Engineer: The target is a nuclear transport factor 2 family protein from a Deltaproteobacteria bacterium: MSDTSGALAADREFFKALTDGNGDALNRLLADDFILIDVMRGMEVAKTALVELVGSGQLKFESITPADVHERRYGPTAIVSGRTTMRMRFEQTSVTVQSRYVHIYIEDHGSWRMVSAQGTQIAEG

The starting binder is a nanobody: QVQLVESGGGSVQPGGSLRLSCVVSGYSPLLQSMGWFRQVPGKGLEWVSGIDLIDGSTYYADSVKGRFTISQDNAKNTVYLQMNSLKPEDTAMYYCAASSDRRITRPTADYWGKGTQVTVSS

Predicted complex (target, then binder):
């Protein structure tokens, strides 16, 4: 059950766009009114801010390893949940973060766009 | 680029007060805590106080509890250390530090200021 079409594929593309620093891919994957609740300090991050931070290379996702990923579907809405281990870098700071996450997707003409994301930092081992 | 600049040090008599400021320039989405350390000549670096930037919790070394208060003013990007009832043993170089860890109690922070001298003498 590692792959299903739709939102799970979009979720893999989202993580790839983050690790590739691909702002254009993020633009296509995210709804215009997308909001992220960030894992580090719980702040709201709009689509344009995330795309700029990632696309400019200011915030680098050196690796993202998802695990225990599953989808729940409610008509045109899909909720993807899982765990990640992420290594992020900004200037001289690097962190490894473990999180539980939820990504919410809406189907639009056969494509799935992310409308909300939230990560909750879980205790470090 | 994130930089930390301390100010507010100086000389006071025992029982006096000083307020240290640490102005943060630049922005990092990865920082989660800030704090103060001090170094007395002939001794190692000593943790003084920390603040969790996520929930605002404050933490103090036993030697300063009840006398020192750490606080932040996000509008000014500044962390303060209010030092009351100062003693000669508080004489030290005080450093502001910022860390990607939730708790800043070890001298392994990601960013450090250059320090400000506090001297408490009769």
């Amino acid at each position: 059950m590692s792959d299903t079409s739709g939102a799970l594929a979009a979720d893999r593309e989202f993580f790839k766009a983050l690790t590739d620093g691909n702002g254009d891919a993020l633009n296509r994957l995210l709804a215009d009114d997308f909001i992220l609740i960030d894992v580090m300090r719980g702040m709201e991050v709009a689509k344009t801010a995330l795309v700029e931070l990632v696309g400019s290379g200011q915030l680098k996702f050196e690796s993202i390893t998802p695990a225990d990923v599953h989808e729940r579907r409610y008509g045109p809405t899909a909720i993807v949940s899982g765990r990640t281990t992420m290594r992020m870098r900004f200037e001289q700071t690097s962190v490894t973060v473990q999180s539980r996450y939820v990504h919410i997707y809406i189907e639009d003409h056969g494509s799935w766009r992310m409308v909300s994301a939230q990560g909750t930092q879980i205790a470090e081992g | 680029q994130v930089q930390l600049v301390e100010s507010g040090g100086g000389s006071v008599q025992p029982g006096g007060s000083l307020r240290l400021s640490c102005v943060v320039s630049g922005y990092s989405p990865l920082l989660q805590s800030m704090g103060w350390f001090r170094q007395v000549p002939g001794k190692g670096l000593e943790w003084v106080s920390g603040i969790d930037l996520i929930d605002g919790s404050t933490y103090y070394a036993d030697s300063v509890k009840g006398r020192f208060t750490i606080s932040q003013d996000n509008a000014k990007n500044t962390v303060y250390l209010q030092m009351n009832s100062l003693k000669p043993e508080d004489t030290a170089m005080y450093y502001c530090a910022a860390s990607s860890d939730r708790r800043i109690t070890r001298p392994t922070a990601d960013y450090w200021g250059k320090g400000t001298q506090v001297t408490v003498s009769s």

Numbering each chain sequentially, how does it sit?

Analyst: Mainly on CDR1. The binder's Leu30 nestles among target Met40, Met88, Arg89, Phe90, Thr93 and Val95, while its Ser28 and Pro29 lean on Phe90. Binder Gln32 touches target Met40 and hydrogen-bonds to Gln121. In CDR3, Asp110 and Tyr111 meet the target's Glu91 to Thr93 stretch. All structures and binding changes here are computed, and none is confirmed by measurement.

Engineer: What does P29M+L30F+T105S do?

Analyst: It is predicted to bind far worse than the start. Binder Pro29 and Leu30 normally rest on a largely hydrophobic patch, while Thr105 has no lasting contact. Larger side chains may crowd that patch, but the variant cannot be placed reliably, and no single replacement can be blamed.

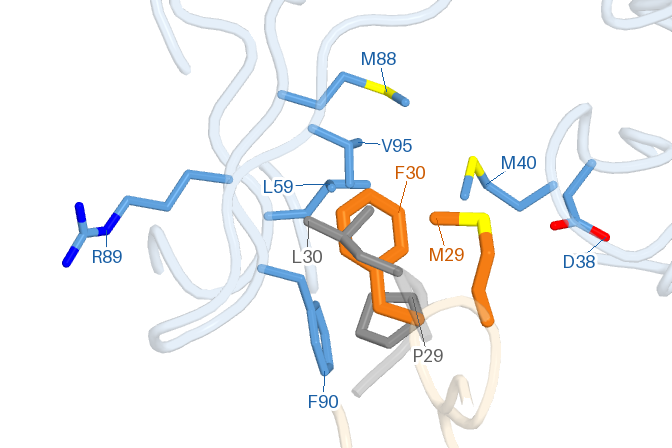
L30F and P29M near target Leu59, Met88 and Phe90, with old side chains gray, new ones orange and target residues blue. Each close-up shows one of several predicted models, with close polar atoms joined by dashes; the discussion ignores those that don't recur across predictions.

Engineer: And D52R, in CDR2?

Analyst: Predicted binding is better, making this the running best. Neither side chain holds a steady target contact, so the effect may be indirect. Binder Leu30 gains target Leu59 and binder Arg102 reaches target Gln121, although Ser28 loses a backbone hydrogen bond to target Arg41.

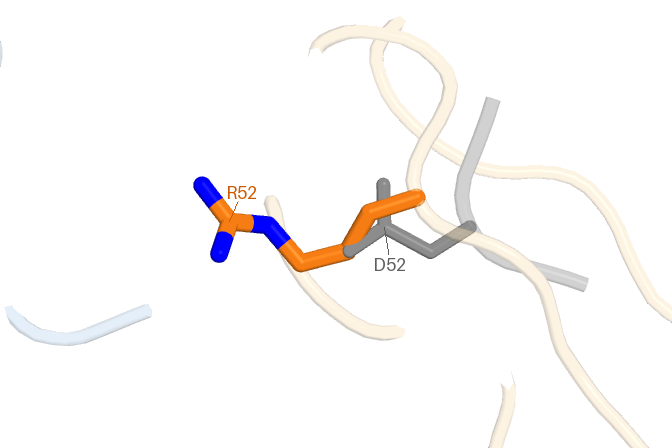
D52R, with no target residue near enough to draw.

Engineer: What about adding S28N+R102Y?

Analyst: The pair is predicted to bind better and is carried forward. Binder Asn28 stays against target Phe90 and adds a hydrogen bond to Thr93, while the binder's Tyr102 covers target Ala123 as well as Gln121. Binder Tyr27 also reaches Phe90, and Ser100 hydrogen-bonds to the backbone of target Ser94. The amide, the broad ring or both could be responsible.

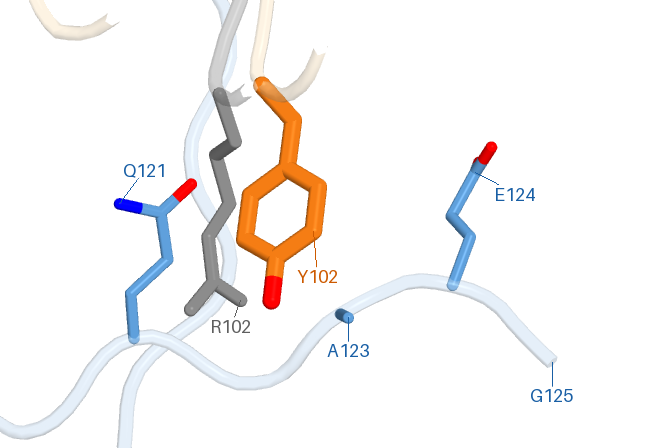
R102Y beside target Gln121 and Ala123.

Engineer: How does L30I fare?

Analyst: It is predicted to bind worse than the running best, so leucine stays. Isoleucine picks up target Ser94 but loses Met40 and Leu59. It branches closer to the backbone, which suggests that shape matters here beyond hydrophobicity.

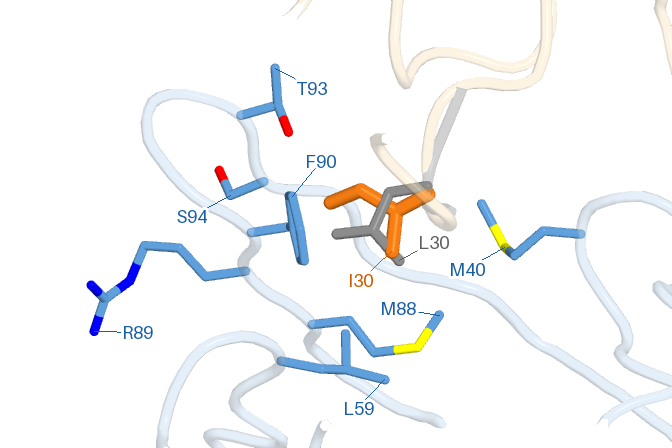
L30I among target Met40, Leu59, Met88 and Phe90.

Engineer: And L30G?

Analyst: Far worse binding is predicted, with no dependable placement on the target. Glycine removes the side chain that spans the hydrophobic patch, and it may loosen CDR1 too.

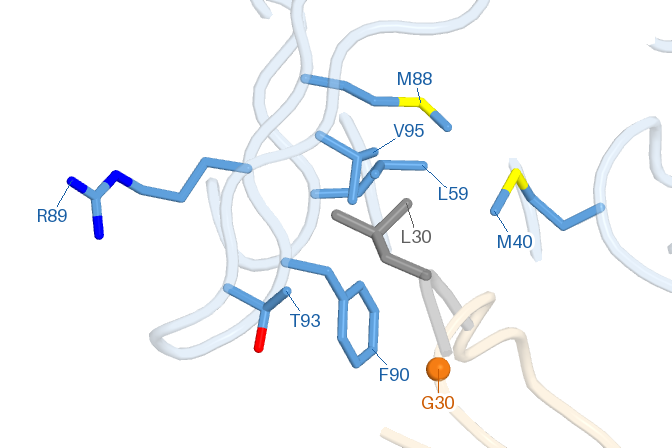
L30G facing target Met88, Phe90 and Val95.

Engineer: What happens with L31W+S100M+Y111S?

Analyst: This variant is predicted to bind far worse. In the running best, Leu31 and Tyr111 only graze the target, while Ser100 bonds to target Ser94 and rests on Val95. Methionine lacks that hydroxyl, and it or tryptophan may be too bulky, but without a trustworthy structure the cause stays open.

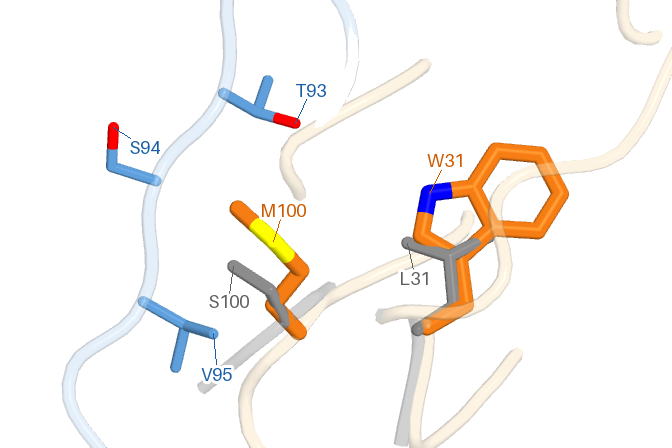
S100M and L31W, with target Thr93, Ser94 and Val95.

Engineer: How about L30F+Y111M?

Analyst: It too is expected to bind far worse, and its position is uncertain. Binder Tyr111 merely brushes target Glu91 and Thr93, so I suspect that a rigid ring fits poorly in Leu30's place, though the pair does not isolate that.

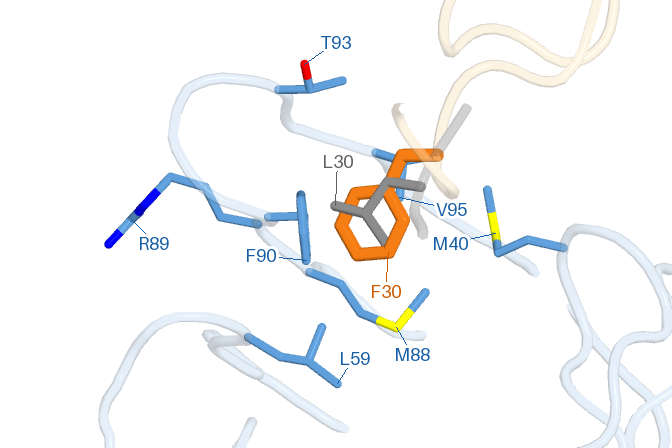
L30F amid target Leu59, Met88, Phe90 and Val95.

Engineer: What comes of L31I+I54G+S100A?

Analyst: It is predicted to bind better and becomes the running best. Binder residue 31 still skims target Arg41. Gly54 gives up isoleucine's packing on target Arg41 and Gly42, and Ala100 keeps target Val95 but loses the bond to Ser94. These contacts do not explain the gain, and the credit cannot be divided.

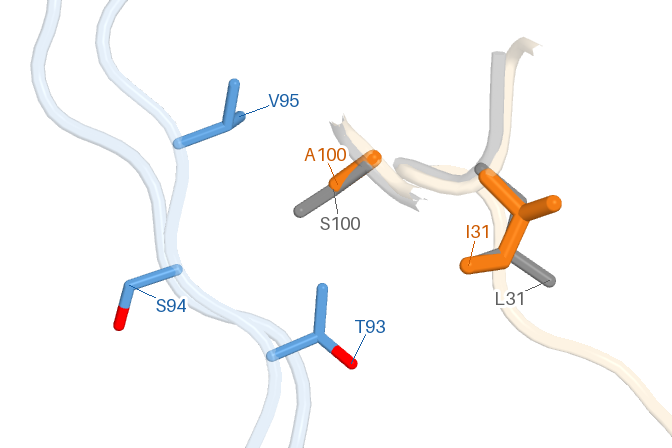
S100A and L31I, with target Thr93, Ser94 and Val95.

Engineer: And A100Q+Y102H+D110S, all in CDR3?

Analyst: The prediction is far worse binding. Binder Gln100 lies on target Thr93 instead of Val95, and His102 loses target Ala123 and scarcely reaches Gln121. Binder residue 110 stays marginal, while Leu53 leaves target Arg41. Lost packing at several points plausibly adds up.

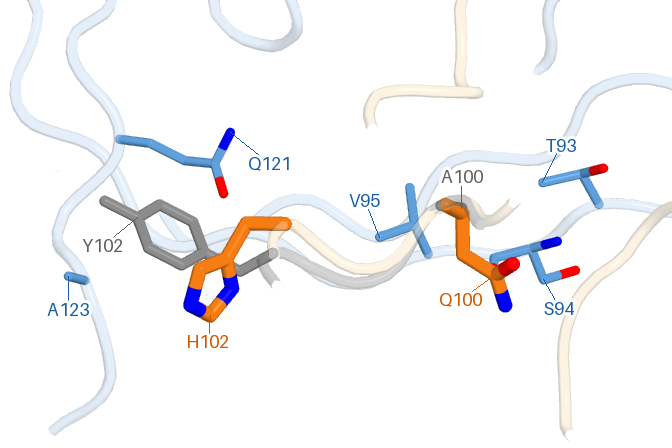
A100Q and Y102H near target Thr93, Val95, Gln121 and Ala123.

Engineer: Does D101E change anything?

Analyst: Predicted binding is about the same, so the running best keeps Asp101. The charge is preserved, and neither side chain steadily engages the target.

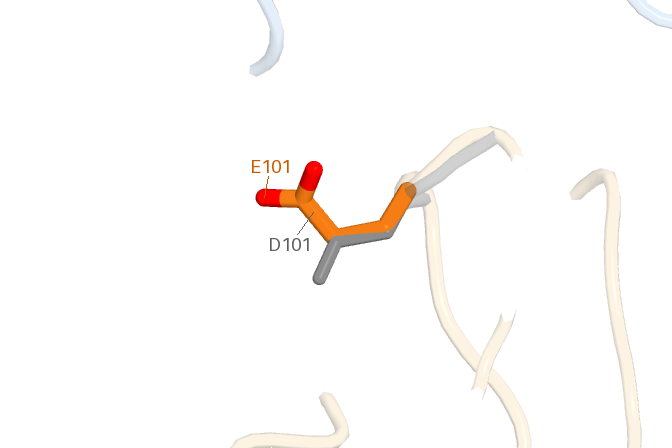
D101E, with no target residue within drawing range.

Engineer: What does A100F do?

Analyst: It is predicted to bind far worse. The ring touches target Thr93 as well as Val95, and binder Asn28 gains a backbone hydrogen bond to target Arg41, yet binder Leu30 loses target Leu59. Bulk here may shift CDR1 from its seat, so added contacts need not mean a better fit.

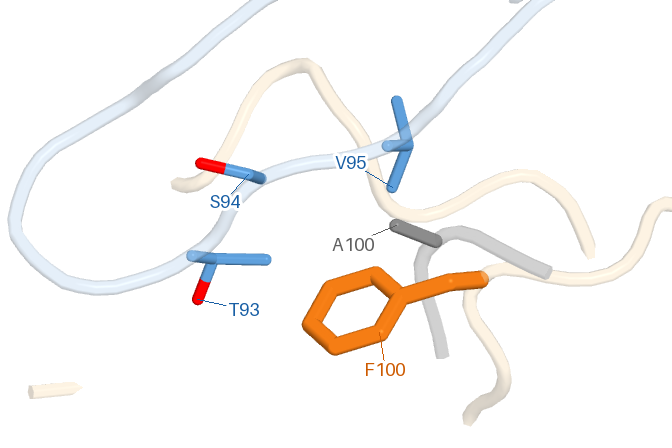
A100F against target Thr93, Ser94 and Val95.

Engineer: And A100V?

Analyst: It is predicted to bind about as well as the running best, and alanine stays. Valine keeps target Val95 and adds Thr93, which binder Asp110 and Tyr111 now also press against. Binder Leu30 loses both of those target residues, so gains and losses may cancel.

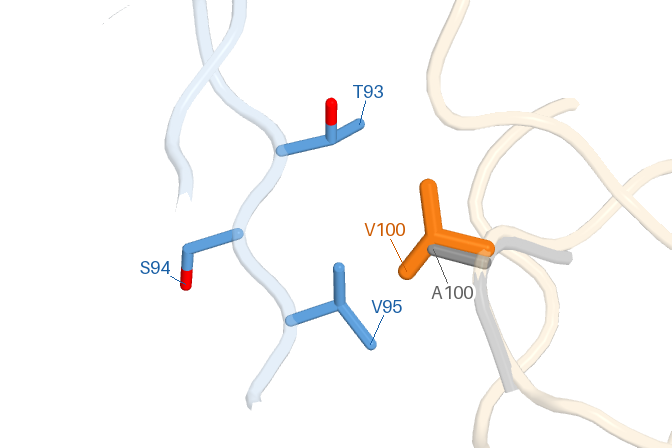
A100V beside target Thr93, Ser94 and Val95.

Engineer: How does L30I+G54W+A100L come out?

Analyst: Far worse in predicted binding, with no reliable bound structure. Isoleucine at binder position 30 is already unfavorable alone in an earlier design. Extra bulk beside target Arg41 and Val95 may compound that.

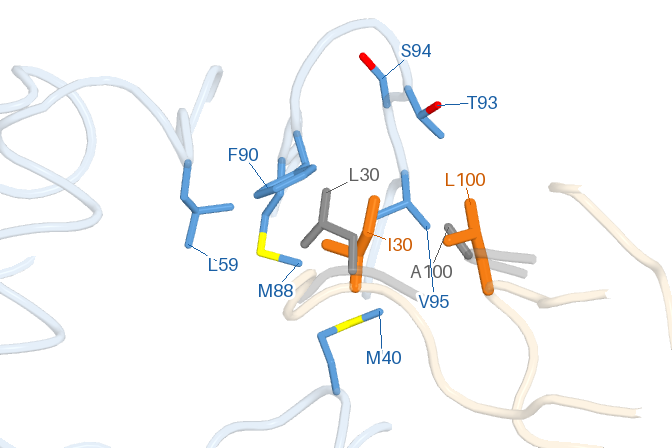
L30I and A100L near target Leu59, Phe90 and Val95.

Engineer: What about A100V+D110S?

Analyst: Predicted binding is essentially unchanged, and the running best stands. Valine again adds target Thr93 as binder Leu30 loses it. Binder residue 110 only grazes Thr93 either way, suggesting that its charge matters little.

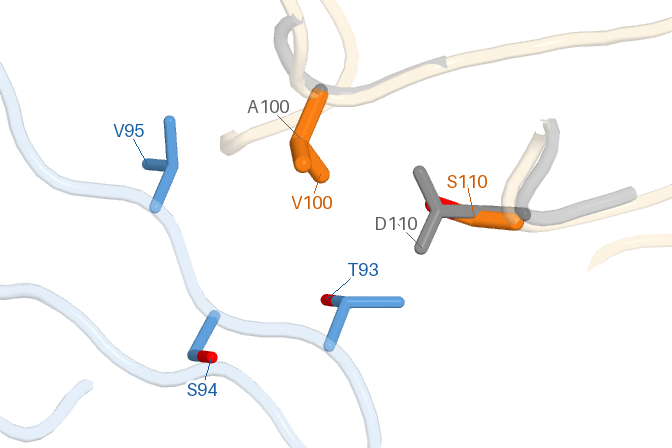
A100V and D110S alongside target Thr93, Ser94 and Val95.

Engineer: And R52E+G54L+Y102R?

Analyst: That variant is predicted to bind worse. Binder Leu54 gains packing on target Arg41, but Glu52 loses arginine's faint contact with target Met40 and Gln121. Binder Arg102 drops target Ala123 and hardly meets Gln121. Losing the ring may matter, as may the charge reversal at 52.

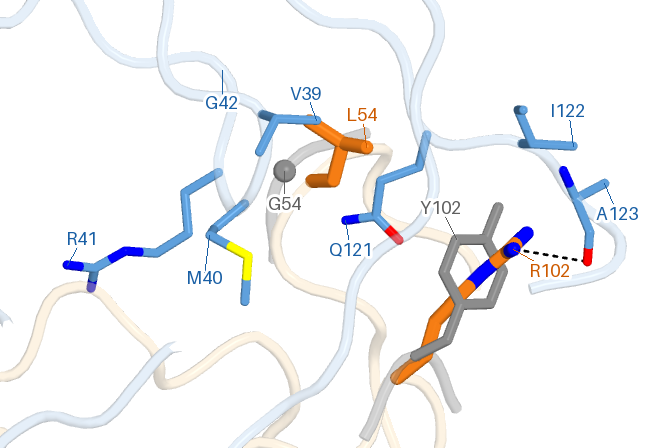
Y102R and G54L near target Arg41, Gln121 and Ala123.

Engineer: Which design is best overall?

Analyst: The one carrying S28N+L31I+D52R+I54G+S100A+R102Y, which has a confidently modelled interface and is predicted to bind far better than the start: QVQLVESGGGSVQPGGSLRLSCVVSGYNPLIQSMGWFRQVPGKGLEWVSGIRLGDGSTYYADSVKGRFTISQDNAKNTVYLQMNSLKPEDTAMYYCAASADYRITRPTADYWGKGTQVTVSS

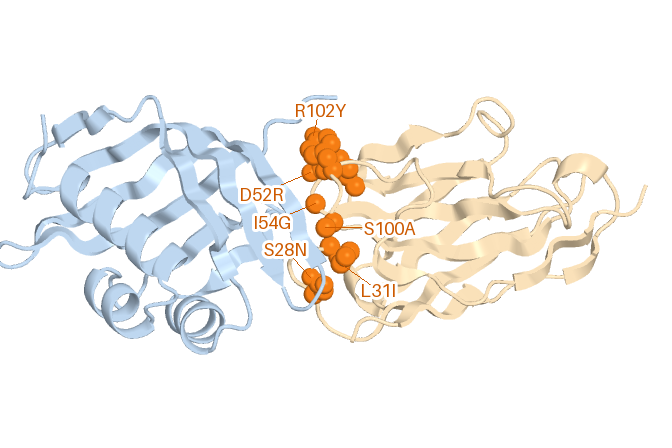
The whole final complex, with the target pale blue, the binder pale orange and side chains that differ from the start as orange spheres.

Engineer: So what does this target want from a binder?

Analyst: The predictions favor leucine at binder position 30, seated among target Leu59, Met88, Phe90 and Val95. Around it, binder Tyr27, Asn28 and Pro29 gather on Phe90, and the amides of Asn28 and Gln32 hydrogen-bond to target Thr93 and Gln121 respectively. Binder Leu53 rests on target Arg41.

In CDR3, they favor a small side chain at 100, alanine or valine, against target Val95. Tyrosine at binder position 102 appears to suit target Gln121 and Ala123, though it is never varied alone. In CDR2, arginine is preferred to aspartate at 52 despite little direct contact.

They argue against removing or reshaping the binder's Leu30 side chain, against a large residue at 100 and, less certainly, against giving up Tyr102.